# Mutating a minibinder against an HTH hxlR-type domain-containing protein

Target, an HTH hxlR-type domain-containing protein: MEIHYKDKVYFSGKDLALSAIGGRWKIAVIWCLLHDSPLRLSEIQKKLPQANQRMLIRQLRELEEDKIVTRYVYPVVPPKVEYELSEIGLQLEPVVTSICDWGDEFSVFVEKEANKAPGE

Starting binder: SILEIIFAAKRLYRRLNFKAFLKFRRAVVKVRKTIPDEEERYEAIQKLKKRFKKKVKKIKKAVEALAKEEIKLLKEAEQ

Structure prediction before any mutation:
């Protein structure tokens, strides 16, 4: 089975999904928008202080190109730009929530490993 | 265990927050469809956003209070 999208070919829904939302910053941005959107770039940046602004702009642009994020422009003075999830983007809620839940469980495992003597 | 209570509280908070968010999102969509003046539309959405943020703070406080009480009861039972 071949999936043709944006001049690329994917051989599974898994591969397409990873290309669209793979990586820490895209998942983190989606999580912000799932719980508190529409948001301005500055508001997203405050929620993700470890990401530099240039990186964040790139992630938002890529998510917009994949139609997961919608960019909304209010033509007021000065113009205001906000971001939110599209309808297909909202379907990611159970996916992102499961990642967060598993990360909590994984943090327990990581803490136990850090408390072990070396070589155990 | 205490960690199980904390994780259950996080899951409850996430569920309640998202439910409130969906109601807020529907209200934002309605404002976009029904208010033609651009500045009025923006201000209406900001007002809805402020109400949503207050509701999320109330949900967070309520969930934290329940978790603290559950942890207290657990510690008393283990004595």
């Amino acid at each position: 089975m071949e999936i043709h999208y944006k001049d690329k070919v994917y051989f599974s829904g898994k591969d397409l999904a990873l290309s669209a939302i793979g990586g820490r910053w895209k998942i983190a941005v989606i999580w912000c928008l799932l719980h508190d959107s529409p948001l301005r770039l500055s508001e997203i940046q405050k929620k993700l202080p470890q990401a530099n602004q240039r990186m964040l702009i790139r992630q938002l642009r890529e998510l917009e190109e994949d139609k997961i994020v919608t960019r909304y422009v209010y033509p007021v003075v000065p113009p205001k730009v906000e971001y939110e999830l599209s309808e297909i983007g909202l379907q990611l809620e159970p996916v992102v929530t499961s990642i967060c839940d598993w990360g909590d469980e994984f943090s327990v495992f990581v803490e136990k490993e850090a408390n072990k003597a070396p070589g155990e | 265990s205490i960690l199980e209570i904390i994780f259950a509280a996080k899951r409850l908070y996430r569920r309640l927050n998202f439910k409130a968010f969906l109601k807020f999102r529907r209200a934002v969509v309605k404002v976009r469809k029904t208010i033609p003046d651009e500045e009025e539309r923006y201000e209406a959405i900001q007002k809805l956003k402020k109400r949503f943020k207050k509701k999320v703070k109330k949900i967070k406080k309520a969930v934290e209070a329940l978790a603290k009480e559950e942890i207290k009861l657990l510690k008393e039972a283990e004595q």

All structures and binding outcomes were predicted computationally, not measured.

## Phe7 to Tyr and Arg14 to Leu

Mutating binder Phe7 to Tyr and Arg14 to Leu had essentially no effect on predicted binding, so the starting design remained the current lead. On the first helix, Tyr7 lay against target Asp104 and Val108, as Phe7 had. Leu14 traded salt bridges with target Asp101 and Asp104 for contact with Trp31, which may have offset their loss.

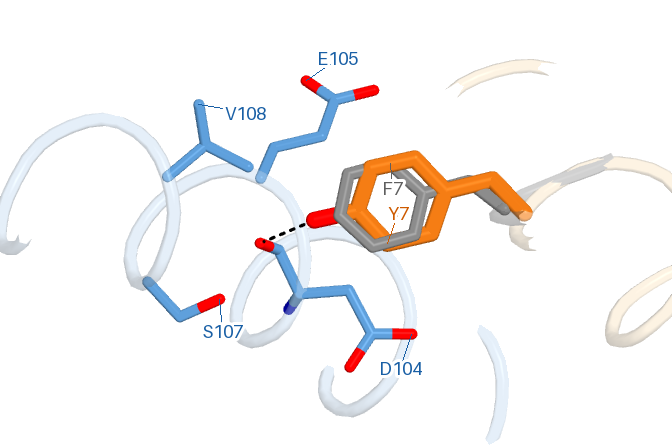
Phe7 to Tyr near target Asp104 and Val108, with the old side chain gray, the new one orange and target residues blue. Here and below, any dashes link polar atoms that lie close in one sampled model; some don't hold up in repeat predictions, and the text doesn't count them.

## Asn17 to His, Arg32 to Leu and Phe52 to Met

In the modelled complex, this variant bound less favorably than the current lead. Binder Asn17 and Phe52 had both touched target His35, while Arg32, on the first helix, had rested against target Tyr72 and paired with Glu84. The variant could not be placed reliably, and no single mutation could be blamed.

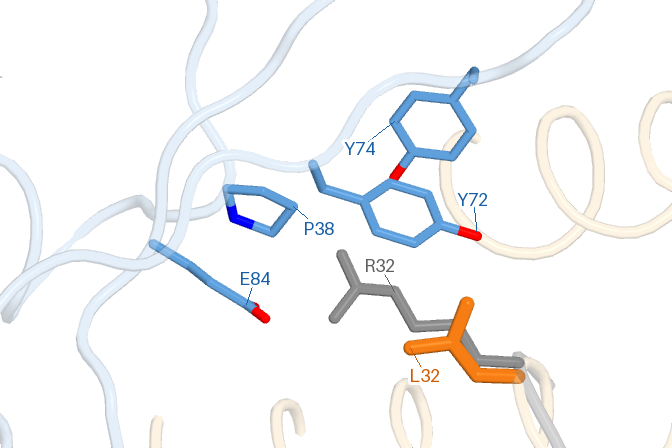
Arg32 to Leu near target Tyr72, Tyr74 and Glu84.

## Arg14 to His, Phe21 to Arg and Glu39 to Asn

Set against the current lead, this variant showed inferior predicted binding. It replaced the binder residues that had met target Asp101 and Asp104 (Arg14), Leu34 and Ser37 (Phe21), and Val76 (Glu39). A charge beside nonpolar Leu34 may have been costly, but no dependable structure emerged to check this.

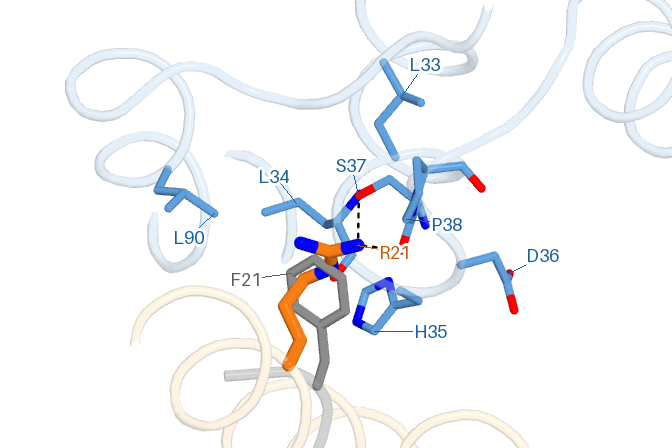
Phe21 to Arg near target Leu34, His35 and Ser37.

## Asn17 to Ser, Phe18 to Gln and Arg32 to Phe

This variant was expected to bind less strongly than the current lead. It shortened the residue facing target His35, removed the ring lying on target Leu34 and Glu93, and took away the charge paired with target Glu84. Its placement was uncertain, and the three effects could not be separated.

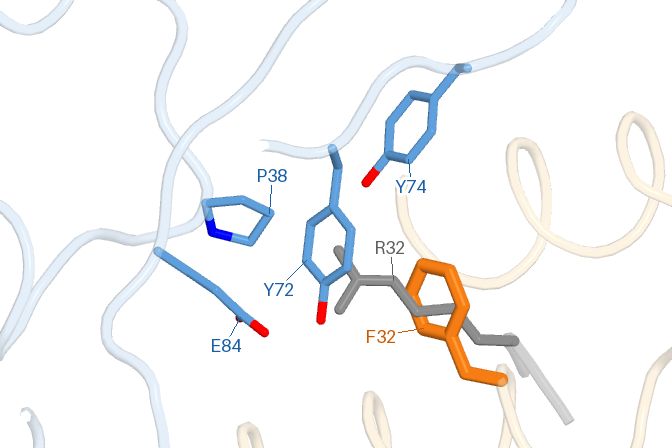
Arg32 to Phe near target Tyr72, Tyr74 and Glu84.

## Asn17 to Gln, Phe21 to Trp and Glu43 to Asp

All told, this variant was predicted to bind much like the current lead and was not kept. Binder Gln17 added a hydrogen bond to the backbone of target His35. Trp21 spread across target Leu34, His35, Asp36 and Leu90 and bonded to the Ser37 backbone, while binder position 43 stayed out of steady contact. The added contacts brought no evident gain.

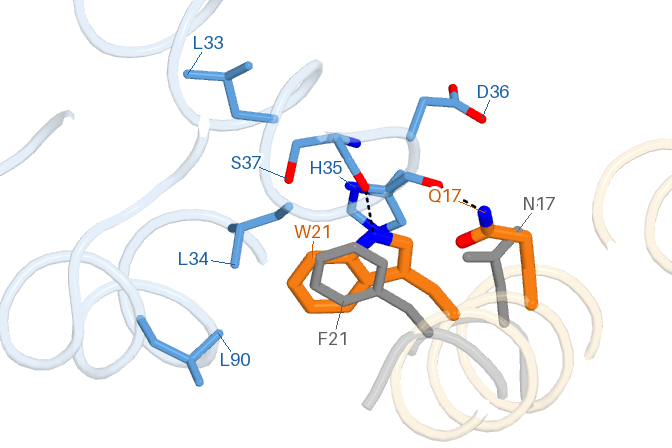
Phe21 to Trp and Asn17 to Gln near target Leu34, His35 and Ser37.

## Arg32 to Phe

Made alone, Arg32 to Phe was predicted to compromise the current lead's binding. An aromatic ring could in principle stack with target Tyr72, but cannot form a salt bridge with target Glu84. Losing that pairing was a plausible cause, although the new contacts were unresolved.

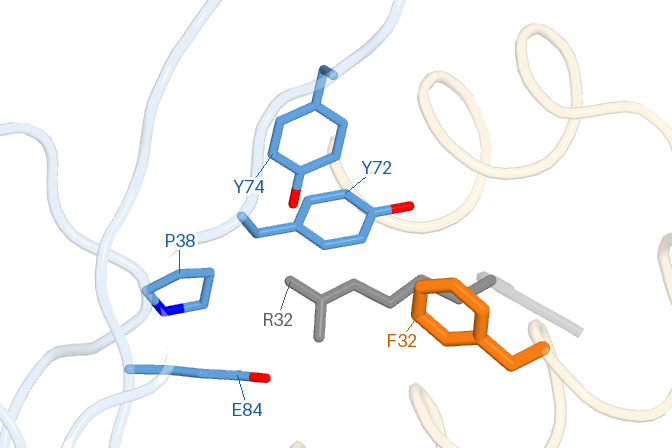
Arg32 to Phe beside target Pro38, Tyr72, Tyr74 and Glu84.

## Phe21 to Gln and Arg41 to Ala

These mutations greatly improved predicted binding, and the variant became the current lead. Where binder Phe21 had leaned on target Leu34 and Ser37, Gln21 touched His35 and hydrogen-bonded to the Ser37 side chain and the backbones of Asp36 and Ser37. Binder position 41 had no lasting contact before or after. A slimmer, flexible residue at 21 probably fitted this target loop better, though neither mutation was tested alone.

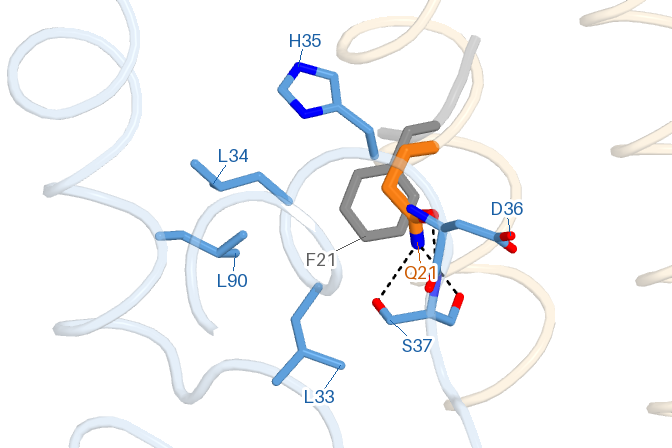
Phe21 to Gln near target His35, Asp36 and Ser37.

## Leu22 to Met, Arg32 to Glu and Lys53 to His

In simulations, this variant bound far less favorably than the current lead. Binder Leu22 had touched target Leu90, Lys53 had paired with target Asp36, and Arg32 had hydrogen-bonded to target Tyr74 besides engaging Tyr72 and Glu84. No trustworthy arrangement emerged, but repulsion between binder Glu32 and target Glu84 may have contributed.

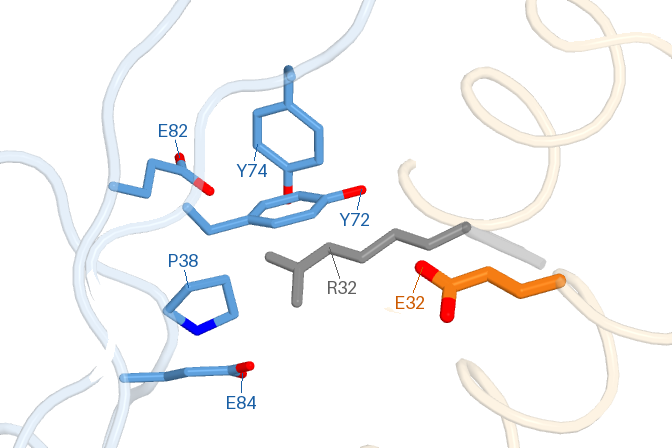
Arg32 to Glu near target Tyr74, Glu82 and Glu84.

## Arg32 to Leu

Compared with the current lead, the Arg32 to Leu variant had far inferior computed binding. Leucine can supply neither the hydrogen bond to target Tyr74 nor the salt bridge to Glu84, and the binder found no convincing position. Nonpolar bulk alone apparently did not suffice here.

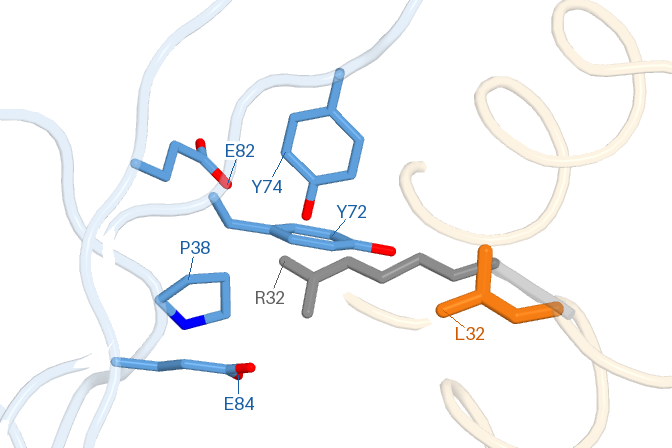
Arg32 to Leu beside target Tyr72, Tyr74 and Glu84.

## Phe24 to Leu

The Phe24 to Leu variant was expected to bind more strongly and became the current lead. On the first helix, Phe24 had covered target Ser37 and Pro38, whereas Leu24 only grazed Ser37. On the second helix, binder Gln46 gained a hydrogen bond to target Glu82, and binder Lys49 settled against target Pro38. Removing bulk may have let that helix seat better.

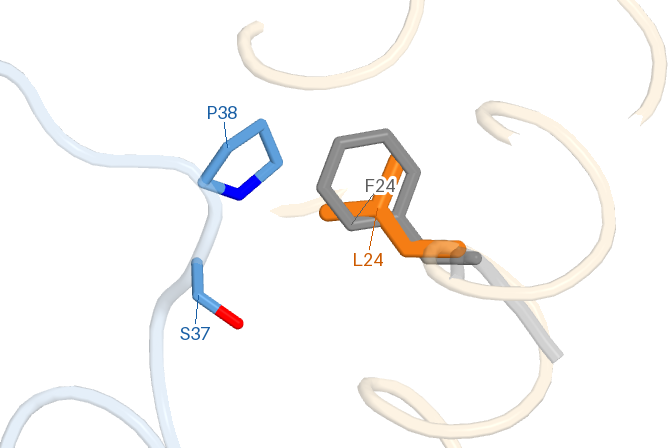
Phe24 to Leu near target Ser37 and Pro38.

## Arg11 to Asp and Tyr42 to Gln

Overall, this variant was predicted to bind much more weakly than the current lead. Binder Arg11 had touched target Asp101, and binder Tyr42 had lain against target Tyr74 and Lys80. Charge repulsion and lost aromatic packing were both possible causes, but the modelled complex was too uncertain to distinguish them.

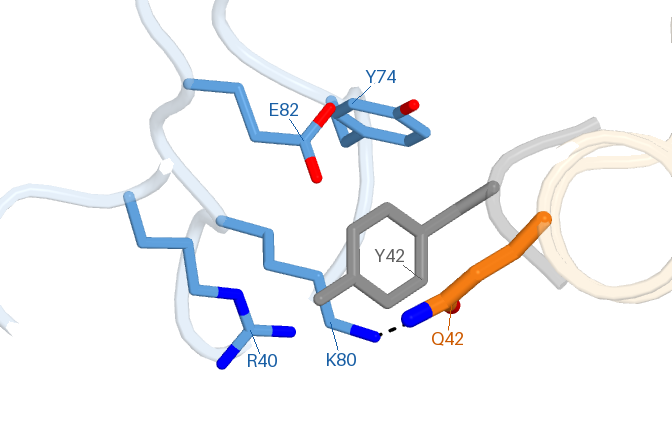
Tyr42 to Gln near target Arg40, Tyr74 and Lys80.

## Arg32 to His

Introducing Arg32 to His was expected to compromise the current lead's binding. Histidine kept the contact with target Tyr72 and the hydrogen bond to Tyr74, and also packed against Tyr74, but lost the salt bridge to Glu84. This suggested that arginine's charge and reach mattered even when the tyrosines were engaged.

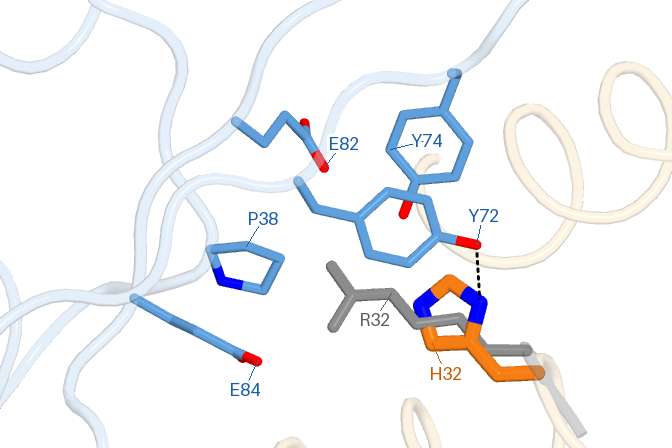
Arg32 to His near target Tyr72, Tyr74 and Glu84.

## Arg14 to Asp, Asn17 to Gln and Lys53 to His

Together these mutations improved predicted binding, and all three entered the current lead. Binder Asp14 gave up arginine's salt bridges to target Asp101 and Asp104 and only brushed Trp31 and His35. However, binder Arg11 now paired with target Asp101 and Glu105, and binder Lys10 pressed against Asp104, perhaps compensating.

Binder Gln17 added a hydrogen bond to the target His35 backbone, and His53 swapped a salt bridge with target Glu43 for a hydrogen bond to Asp36. The gain could not be assigned to one mutation.

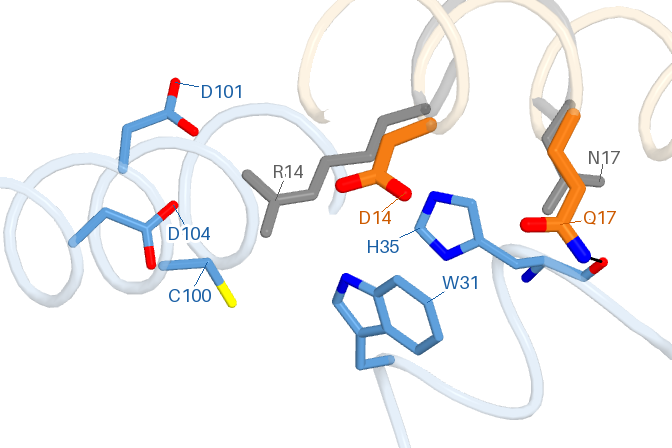
Arg14 to Asp and Asn17 to Gln near target Trp31, His35, Asp101 and Asp104.

## Glu4 to Gln, Gln21 to Met and Glu38 to Pro

In the modelled complex, this variant bound more favorably than the current lead and replaced it. Binder Gln4 came into faint contact with target Glu105, and binder Pro38 reached target Val76 as well as Pro75, a nonpolar patch that plausibly suited its ring. Met21 stayed against target Leu34, His35 and Asp36 without glutamine's hydrogen bonds, while binder Phe18 lost contact with target Leu90. These mixed changes left the source of the gain unclear.

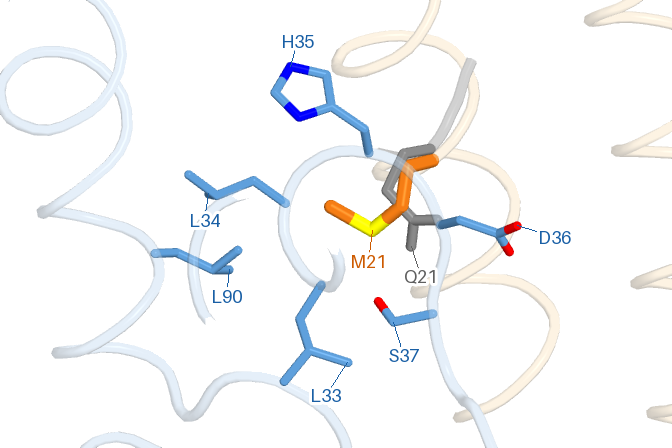
Gln21 to Met near target Leu34, His35 and Asp36.

## Met21 to Gln and Arg51 to Lys

Against the current lead, this variant's predicted binding was practically indistinguishable, and it was not kept. Binder Gln21 regained hydrogen bonds to target Ser37, Phe18 again met target Leu90, and binder position 51 made no stable contact either way. Glutamine and methionine thus seemed comparable at 21, hinting that the preceding gain came from position 4 or 38.

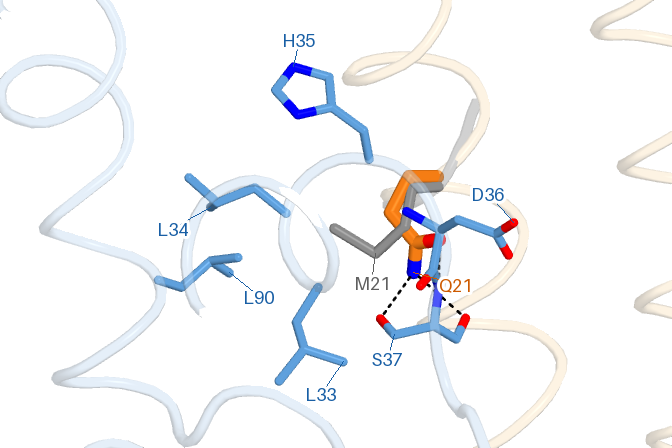
Met21 to Gln near target His35, Asp36 and Ser37.

## Lys10 to Glu, Arg25 to Met and Tyr42 to Phe

This variant was predicted to bind less strongly than the current lead. Binder Glu10 put a like charge beside target Asp104 in place of a salt bridge. Met25 shifted onto target Ser37, Pro38 and Glu84, abandoning arginine's salt bridge to Glu87, hydrogen bond to the Leu85 backbone and contact with Leu90. Binder Phe42 kept its packing but could not hydrogen-bond to target Arg40. Binder Phe7 and Arg11 also lost contacts with target Glu105, and any of these losses could have contributed.

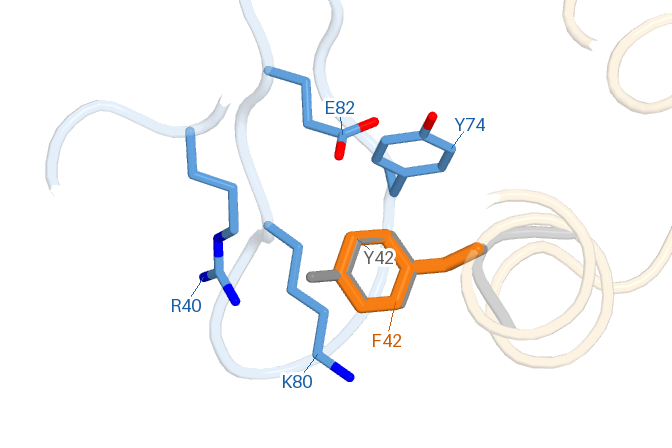
Tyr42 to Phe near target Arg40, Tyr74 and Lys80.

## Lys50 to Asp

All told, the Lys50 to Asp variant bound about like the current lead in the predictions and was not kept. Neither residue at this second-helix position held a contact with the target, which probably explained why charge reversal was tolerated.

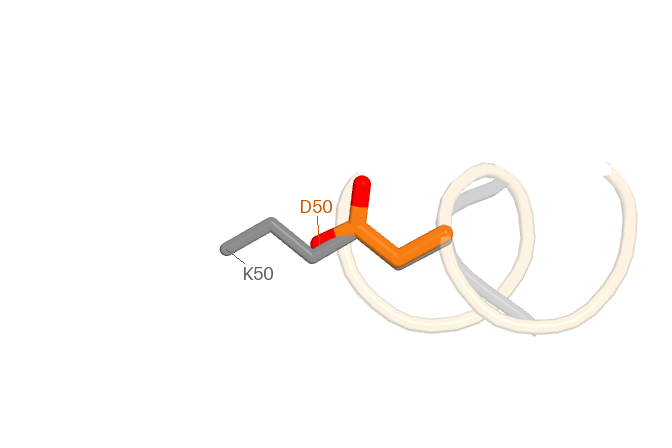
Lys50 to Asp, with no target residue close enough to draw.

## Ala65 to Lys

Mutating Ala65 to Lys was expected to leave binding essentially untouched, and the current lead stood. Farther along the binder's second helix, neither side chain consistently reached the target.

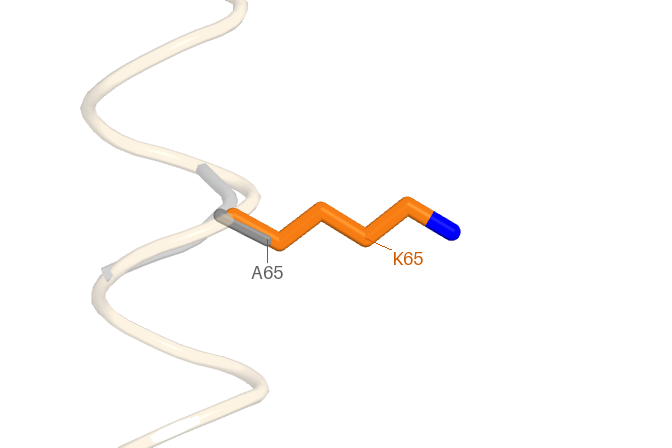
Ala65 to Lys, with no target residue near enough to show.

## Final design

The best design combined Glu4 to Gln, Arg14 to Asp, Asn17 to Gln, Phe21 to Met, Phe24 to Leu, Glu38 to Pro, Arg41 to Ala and Lys53 to His. It was predicted to bind far better than the starting binder, with a confidently modelled interface.

Final binder: SILQIIFAAKRLYDRLQFKAMLKLRRAVVKVRKTIPDPEEAYEAIQKLKKRFHKKVKKIKKAVEALAKEEIKLLKEAEQ

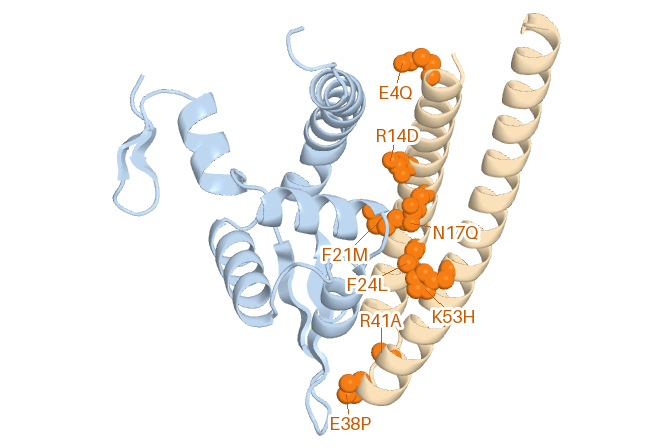
The final complex, with the target pale blue, the binder pale orange and side chains that differ from the start as orange spheres.

## What the predictions favored

The clearest preference was for arginine at binder position 32, engaging target Tyr72, Tyr74 and Glu84. Phe, Leu and His each weakened predicted binding on their own. Near the target loop from Asp36 to Pro38, the predictions favored less aromatic bulk: Leu at binder position 24 and, in combined mutations, a flexible, uncharged Met or Gln at 21.

Combined mutations also supported keeping binder Lys10, Arg11 and Arg25 positive, opposite target Asp104, Asp101 and Glu87 respectively, and keeping Tyr42 against target Arg40, Tyr74 and Lys80. Improved variants carried hydrogen-bonding Gln17 and His53 facing target His35 and Asp36, and a nonpolar binder Pro38 facing target Pro75 and Val76. Binder Leu3, Phe7, Phe18, Leu22, Val28, Ile45 and Phe52 supplied further packing.

The predictions argued against acidic residues at binder positions 10, 11 and 32 and arginine at 21, though each appeared only alongside other mutations. Position 14 did not need its positive charge, and charge changes away from the interface, at 50 and 65, offered no predicted benefit.